Shaping a nanobody against a GST C-terminal domain protein

The target is a GST C-terminal domain-containing protein from Cicadellinae, and the sequence used may be a single domain of it. Its largely helical site places greasy side chains beside glutamates and lysines. A binder must therefore cover nonpolar surface without stripping water from charged groups and leaving them unpartnered.

Target sequence: MPLVLYYLAPSPPARTVNLVLHALDLPVEYKTVDLFKKEHLAPEFLKGGIALRNEAPTPELIEKVKVVQENIEKLLTGNKFMAGDTLTVADYSFITLVDLVEVYCPPDGKFPLTKEWVSRCQSSMKDFEKANKEGSEIIVNVVQNFISKS

Starting nanobody: QVKLEESGGGSVQTGGSLRLTCAASGRTLNIFAMGWFRQAPGKEREFVSGISSKGYYTGYADSVKGRFTISRDNAKNTVDLQMNSLKPEDTAIYYCAALTLELGPGGFHYTTYWGQGTQVTVSS

In silico complex, binder last:
């Protein structure tokens, strides 16, 4: 029996799972259309992200996001990936959040290790565009439009 | 706001084909899935087929697998449903649906937009 994924493409946790499923070459049945029933859109789905999910871009939120950016850059000092020299689940967890973080806080050249790490993930993770970028573009666009109207 | 308009419905004989088109307008960049549902008289609206925003993922109801094909043209903001080998039980009003991500003061939420429907009639 194949694995079944109720894939809510914009969700960072869902994209993390999808990237791992592609990396493992697991046959998956995608139930993206069952999302029209809204039973699969429970609040816990939105809970697992960083503090950006339910907040307007207040000065307080911006400070939290800056700390996240700084901590990611620190973790990459002396490391090729989040946990050392090899790709692990830590990288899959962080990569799906970084483009959203950067909408709130444009890096402006301040985080070169993060930029290089993103590039390494893009080249190292199987099917990165298909499994991740489709959803990331949507959530980034939604957040950018919200910020620009505030 | 997303607005959906269906076209391509009509009458055919058993074994015939029809192609439905759904055109999306408005805030289409926040659509992450589109699909088709149908409703026969006296029945509940049921899922027919769906497609993700870039077309990488598709799904079909068991009753239409192998006969219907969903596709999309992102340059035109359209989604098509090619319906082949039509049967009388495919007779229904077919609705286009779009699932969108919204962000407001209360946070993220999901909204489903529906078209007005197009009639498909398959005669013996």

All structures and binding effects here come from computation, and none has been measured. Residues are numbered sequentially along each chain, not by an antibody convention. Mutations are always in the nanobody, whose binding loops are CDR1, CDR2 and CDR3. Each variant is compared with the parent, the best design so far, which stays in place unless a variant improves on it. Because mutations come in groups, their individual effects can only be inferred.

1. Serine in place of Asn30, glutamate in place of Leu99 and methionine in place of Leu103 are predicted to diminish binding. In CDR3, Glu99 keeps the target's Phe36 but loses its Leu35, and a charge probably suits this oily patch poorly. Met103 gives up target Val143 for Asn54 and Val142, while Ser30 in CDR1 makes no lasting contact.

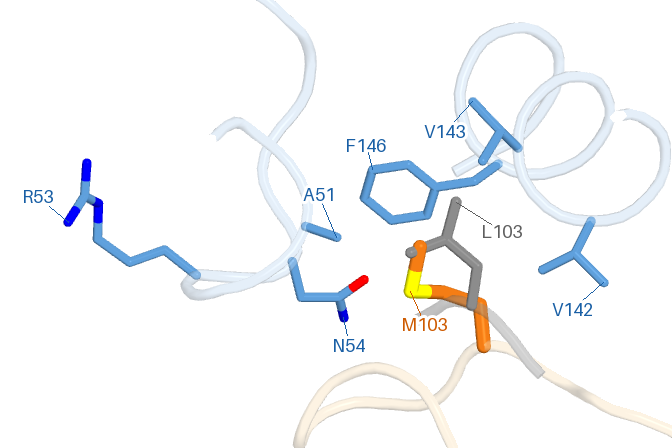
Methionine in place of Leu103 near target Val142, Val143 and Phe146, with the old side chain gray, the new one orange and target residues blue. In every panel, a dashed line is a polar contact in that particular model; the description keeps to bonds found in a majority of the models.

2. With valine in place of Leu103, phenylalanine in place of Gly104 and threonine in place of Pro105, computed binding goes down. The shorter Val103 trades target Val143 for Val142, and Phe104, despite its size, only grazes target Phe146. Losing proline may also loosen CDR3.

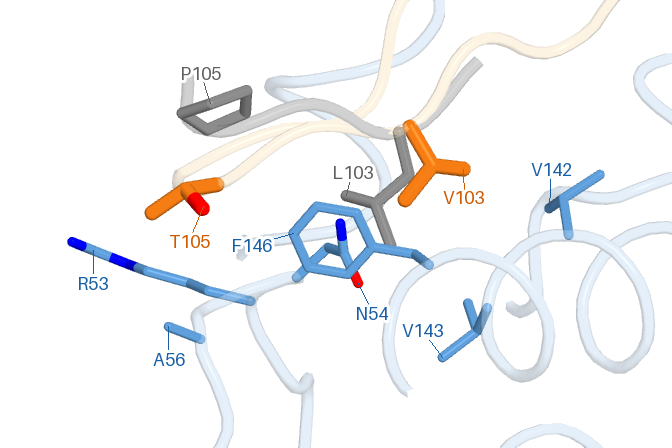
Valine in place of Leu103 and threonine in place of Pro105, near target Asn54, Val143 and Phe146.

3. Leucine in place of Gly55, arginine in place of Leu101 and threonine in place of Phe108 are predicted to be severely damaging. No reliable complex emerges. In the parent, Leu101 and Phe108 cover the target's Pro10, Leu46, Ile139, Val142 and Val143, a hydrophobic surface probably ill served by a charge and a small polar group.

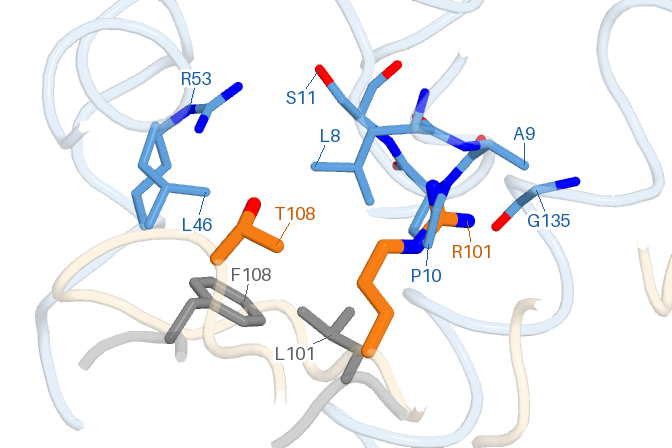
Threonine in place of Phe108 and arginine in place of Leu101, overlaid on the parent's pose near target Pro10 and Leu46.

4. Glycine in place of Leu29, tryptophan in place of Tyr56 and threonine in place of Gly104 are predicted to boost binding. The broader ring of Trp56 in CDR2 adds target Glu129 to Lys130 and Glu134, plausibly lying along their carbon stems. Gly29 and Thr104 touch little, but Pro105 now meets target Phe146 and Phe108 gains a backbone hydrogen bond with target Asn54. This variant becomes the parent.

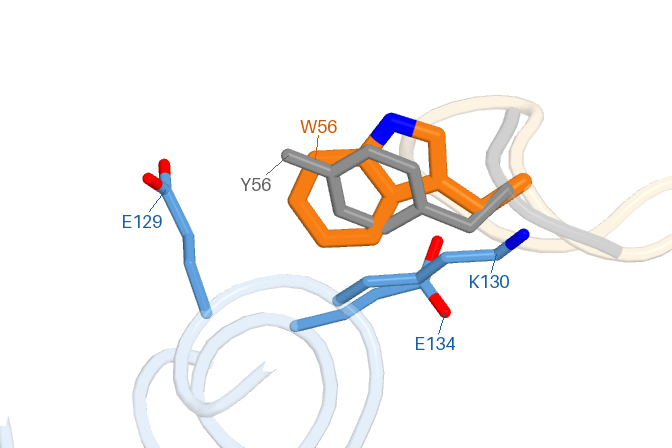
Tryptophan in place of Tyr56, beside target Glu129, Lys130 and Glu134.

5. For histidine in place of Ile51, phenylalanine in place of Gly107 and proline in place of Tyr110, computed binding drops sharply. The model finds no convincing arrangement. Proline removes a ring that rested on target Leu8, Leu41 and Phe45, and both CDR3 mutations restrict the backbone, which may distort the loop.

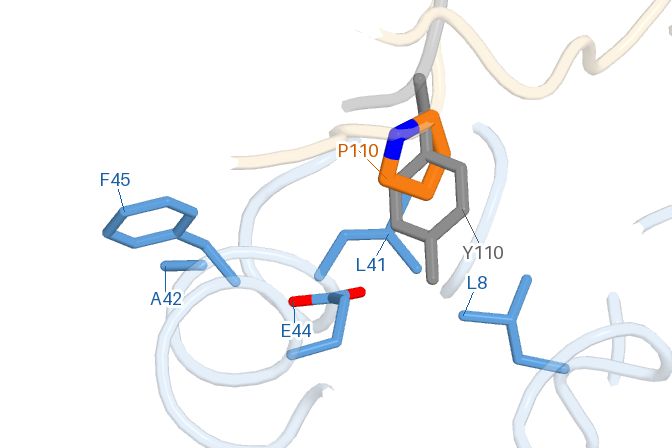
Proline in place of Tyr110, near target Leu8, Leu41 and Phe45.

6. Asparagine in place of Trp56, leucine in place of Ala97 and tryptophan in place of Thr112 are predicted to diminish binding greatly. The complex cannot be placed with confidence. Ala97 and Thr112 already touch the target's Phe36, so larger groups may crowd it, while asparagine offers much less surface than tryptophan.

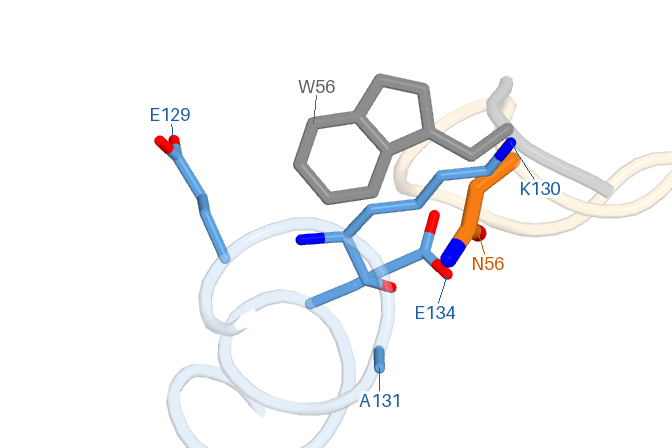
Asparagine in place of Trp56, overlaid on the parent's pose near target Glu129, Lys130 and Glu134.

7. With leucine in place of Gly50, tyrosine in place of Trp56 and valine in place of Thr104, computed binding falls. Leu50 in CDR2 gains packing against target Val33 and Phe36, and Tyr56 keeps tryptophan's partners. However, Val104 drifts out of contact, and the CDR3 contacts gained in variant 4 disappear, which may outweigh the new packing.

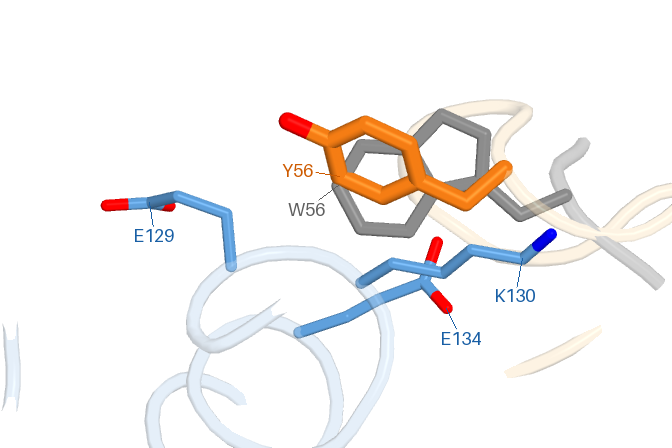
Tyrosine in place of Trp56, beside target Glu129, Lys130 and Glu134.

8. Leucine in place of Gly35, glutamine in place of Trp56 and phenylalanine in place of Ala98 are predicted to be highly damaging. No dependable structure of the complex results. The nanobody's Gly35 and Ala98 lie at the edge of target Phe36, where there may be little room, and position 56 again loses its ring.

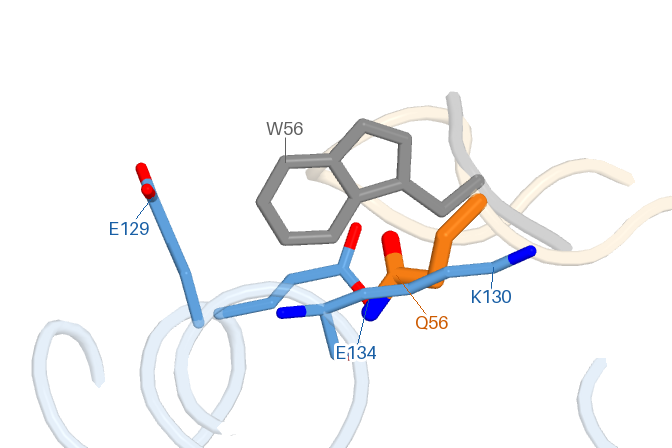
Glutamine in place of Trp56, overlaid on the parent's pose near target Glu129, Lys130 and Glu134.

9. Tyrosine in place of Gly50, histidine in place of Trp56 and tyrosine in place of Thr104 send computed binding down. Tyr50 reaches target Thr32, Val33 and Phe36, His56 retains tryptophan's partners, and the new Tyr104 only brushes target Phe146. Backbone hydrogen bonds from Ser53 to target Glu134 and from Phe108 to target Asn54 are lost, so the added bulk may be displacing the loops.

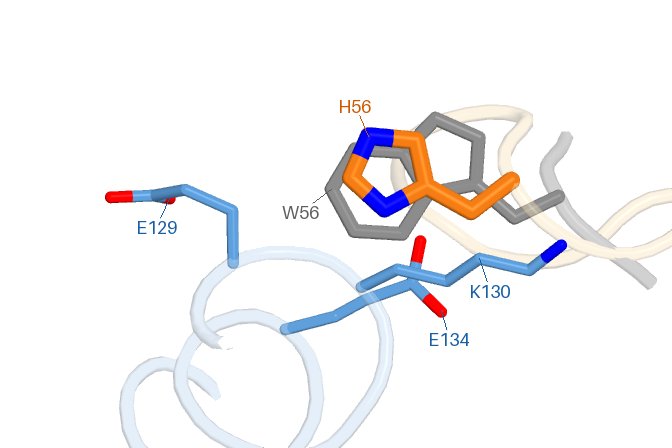
Histidine in place of Trp56, beside target Glu129, Lys130 and Glu134.

10. Phenylalanine in place of Ile51, histidine in place of Ser52 and valine in place of Gly107 are predicted to diminish binding markedly. His52 rests on target Thr32 and forfeits serine's hydrogen bond to target Glu134. Ser53, Lys54 and Trp56 also lose interactions with that glutamate, suggesting that CDR2 has slipped from an anchor. Phe51 and Val107 make little or no contact.

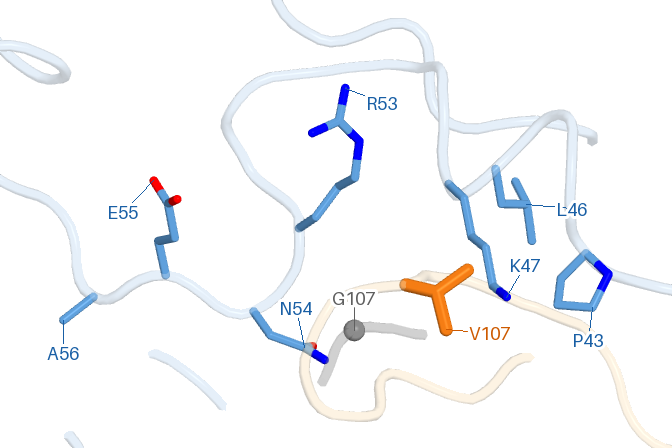
Valine in place of Gly107, near target Arg53, Asn54, Glu55 and Ala56.

11. Leucine in place of Ala33, arginine in place of Lys54 and tyrosine in place of Phe108 are predicted to be advantageous. Leu33 in CDR1 extends from target Phe36 to Thr32 and Leu35. Arg54 preserves the salt bridge to target Glu137, although it approaches the like charge of target Lys133. Tyr108 keeps phenylalanine's contacts and adds a hydrogen bond to the target's Tyr104, presumably through its hydroxyl. All three mutations carry forward.

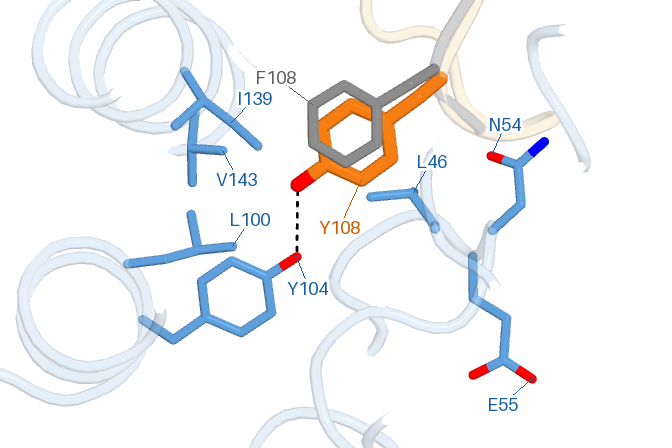
Tyrosine in place of Phe108, among target Leu46, Asn54, Tyr104, Ile139 and Val143.

12. With glycine in place of Asn30, arginine in place of Ser53 and phenylalanine in place of Tyr110, computed binding goes up. Arg53 lies against target Glu134 and Ile138 and forms a backbone hydrogen bond with the glutamate, though other CDR2 hydrogen bonds lapse. Phe110 keeps target Leu8 and shifts toward Leu46 and Ile50, nonpolar neighbors with no need for a hydroxyl. Gly30 touches little, but nearby Phe32 gains target Ala9, Thr32 and Leu35. This variant is the new parent.

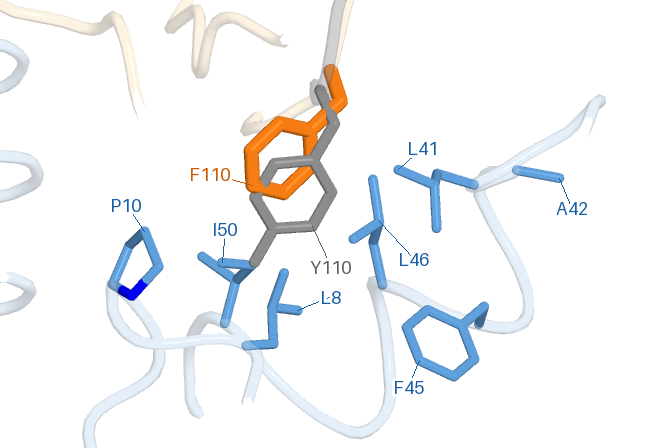
Phenylalanine in place of Tyr110, near target Leu8, Leu46 and Ile50.

13. Leucine in place of Gly29, alanine in place of Leu33 and phenylalanine in place of Tyr108 are predicted to be strongly damaging. No credible complex forms in the model. The hydroxyl that can bond to target Tyr104 is gone, and less side chain faces target Phe36. Yet the starting design has all three residues, so their effect seems to depend on the surrounding sequence.

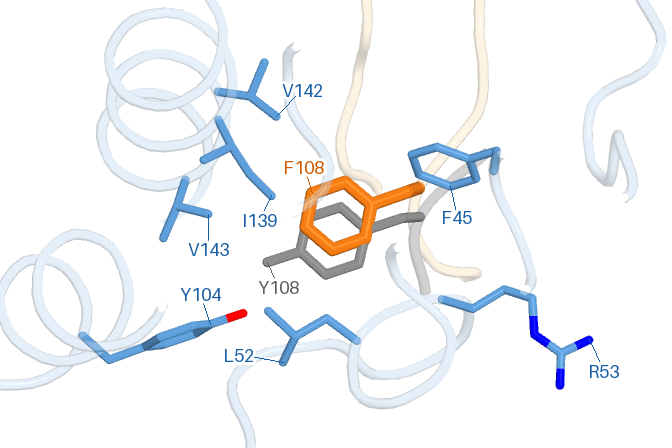
Phenylalanine in place of Tyr108, near target Tyr104, Ile139 and Val143.

14. Given asparagine in place of Gly30, arginine in place of Pro105 and leucine in place of Tyr108, computed binding goes down steeply. Leu108 loses the target's Ile139 and Val143 and both of tyrosine's hydrogen bonds. Arg105 leaves target Phe146 for a backbone hydrogen bond with target Asn54. New bonds from Asn30 to target Asn141 and Asn145 apparently cannot compensate.

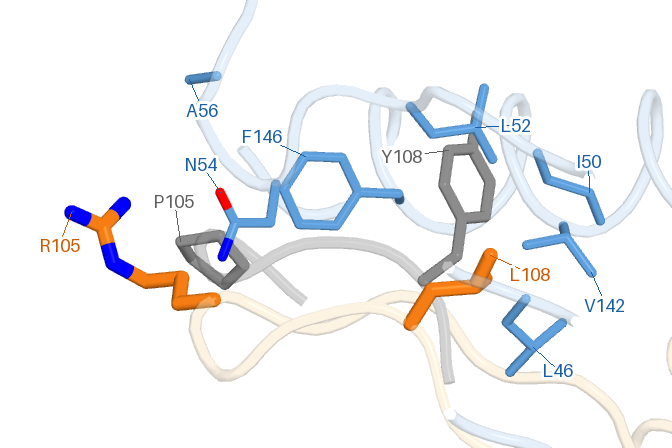
Leucine in place of Tyr108 and arginine in place of Pro105, near target Leu46, Ile50, Asn54 and Phe146.

15. Glutamate in place of Gly50, tryptophan in place of Tyr57 and leucine in place of Gly59 are predicted to diminish binding substantially. Glu50 hydrogen-bonds to target Thr32 but brings a charge against Val33 and Phe36, which is probably costly. Trp57 keeps target Tyr7 and Tyr30 while losing Thr32 and Glu134. Leu59 adds packing on target Val33, but the nanobody's Phe32 loses contacts.

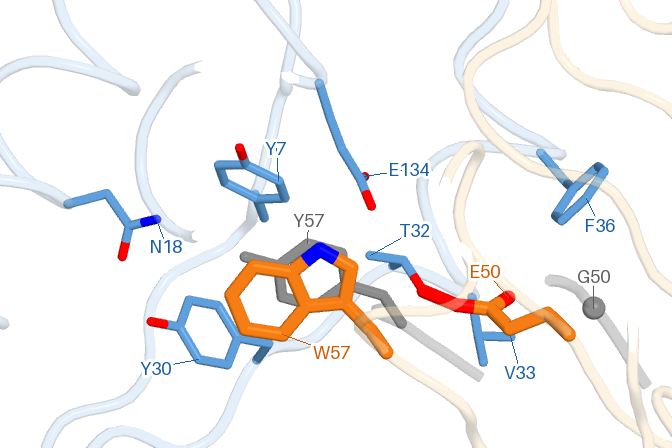
Tryptophan in place of Tyr57 and glutamate in place of Gly50, near target Tyr7, Tyr30, Thr32, Val33 and Phe36.

16. Serine in place of Gly30, tryptophan in place of Leu103 and histidine in place of Tyr108 bring a large fall in computed binding. His108 touches only target Leu46, abandoning tyrosine's packing and hydrogen bonds. Trp103 gains target Asn54 and Ile139 but loses Ala56 and Val143, and Ser30 remains peripheral. Neither CDR3 position now covers target Val143, a plausible source of the loss.

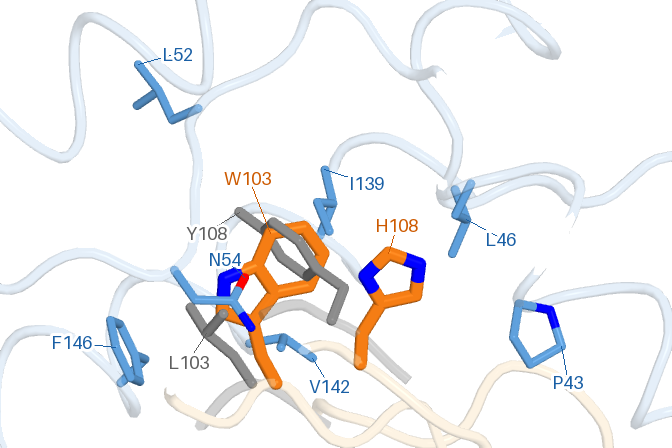
Tryptophan in place of Leu103 and histidine in place of Tyr108, near target Leu46, Asn54, Ile139 and Phe146.

17. Threonine in place of Ser52, serine in place of Leu99 and arginine in place of Pro105 are predicted to be very damaging. The model yields no trustworthy complex. Ser99 and Arg105 remove nonpolar partners of target Phe36 and Phe146, respectively, and threonine's extra methyl may disturb the hydrogen bond to target Glu134.

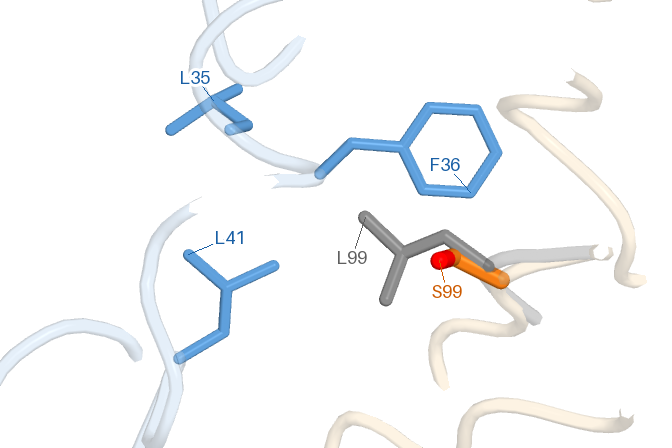
Serine in place of Leu99, overlaid on the parent's pose near target Leu35, Phe36 and Leu41.

The best design is variant 12, which combines the mutations of variants 4, 11 and 12. Its predicted binding is far better than that of the starting nanobody, and its interface is modelled with confidence.

Final nanobody: QVKLEESGGGSVQTGGSLRLTCAASGRTGGIFLMGWFRQAPGKEREFVSGISRRGWYTGYADSVKGRFTISRDNAKNTVDLQMNSLKPEDTAIYYCAALTLELTPGGYHFTTYWGQGTQVTVSS

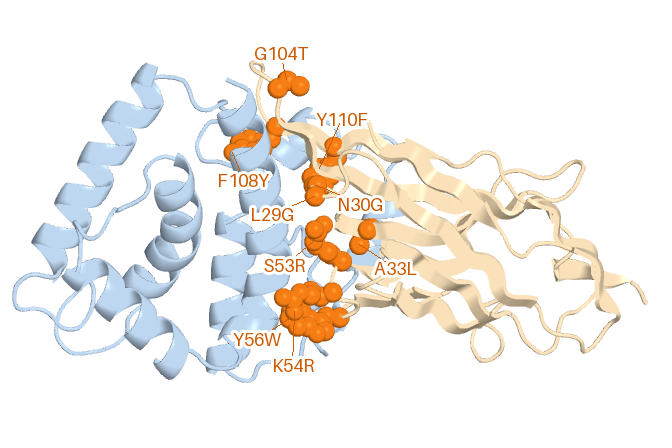
The final complex, with the target pale blue, the nanobody pale orange and side chains that differ from the start shown as orange spheres.

The predictions favor a hydrophobic CDR3. Leu101, Leu103 and Pro105 cover the target helix from Ile138 to Phe146, Phe110 meets target Leu8, Leu46 and Ile50, and Tyr108 combines packing with hydrogen bonds to target Asn54 and Tyr104. In CDR1, Phe32 spreads over target Leu8 to Pro10, beside glycines at positions 29 and 30. Target Phe36 is best surrounded by nonpolar Leu33, Phe37, Ala97 and Leu99.

In CDR2, the predictions favor a small Ser52 bonded to target Glu134, arginines at 53 and 54 along the acidic patch of Glu134 and Glu137, and aromatic rings at 56 and 57. They disfavor charged or small polar groups on the greasy patches, added bulk at nanobody positions 35, 50, 97, 98 and 107, and new contacts gained at the expense of established ones. These preferences rest on grouped mutations, so each is less certain than the overall pattern.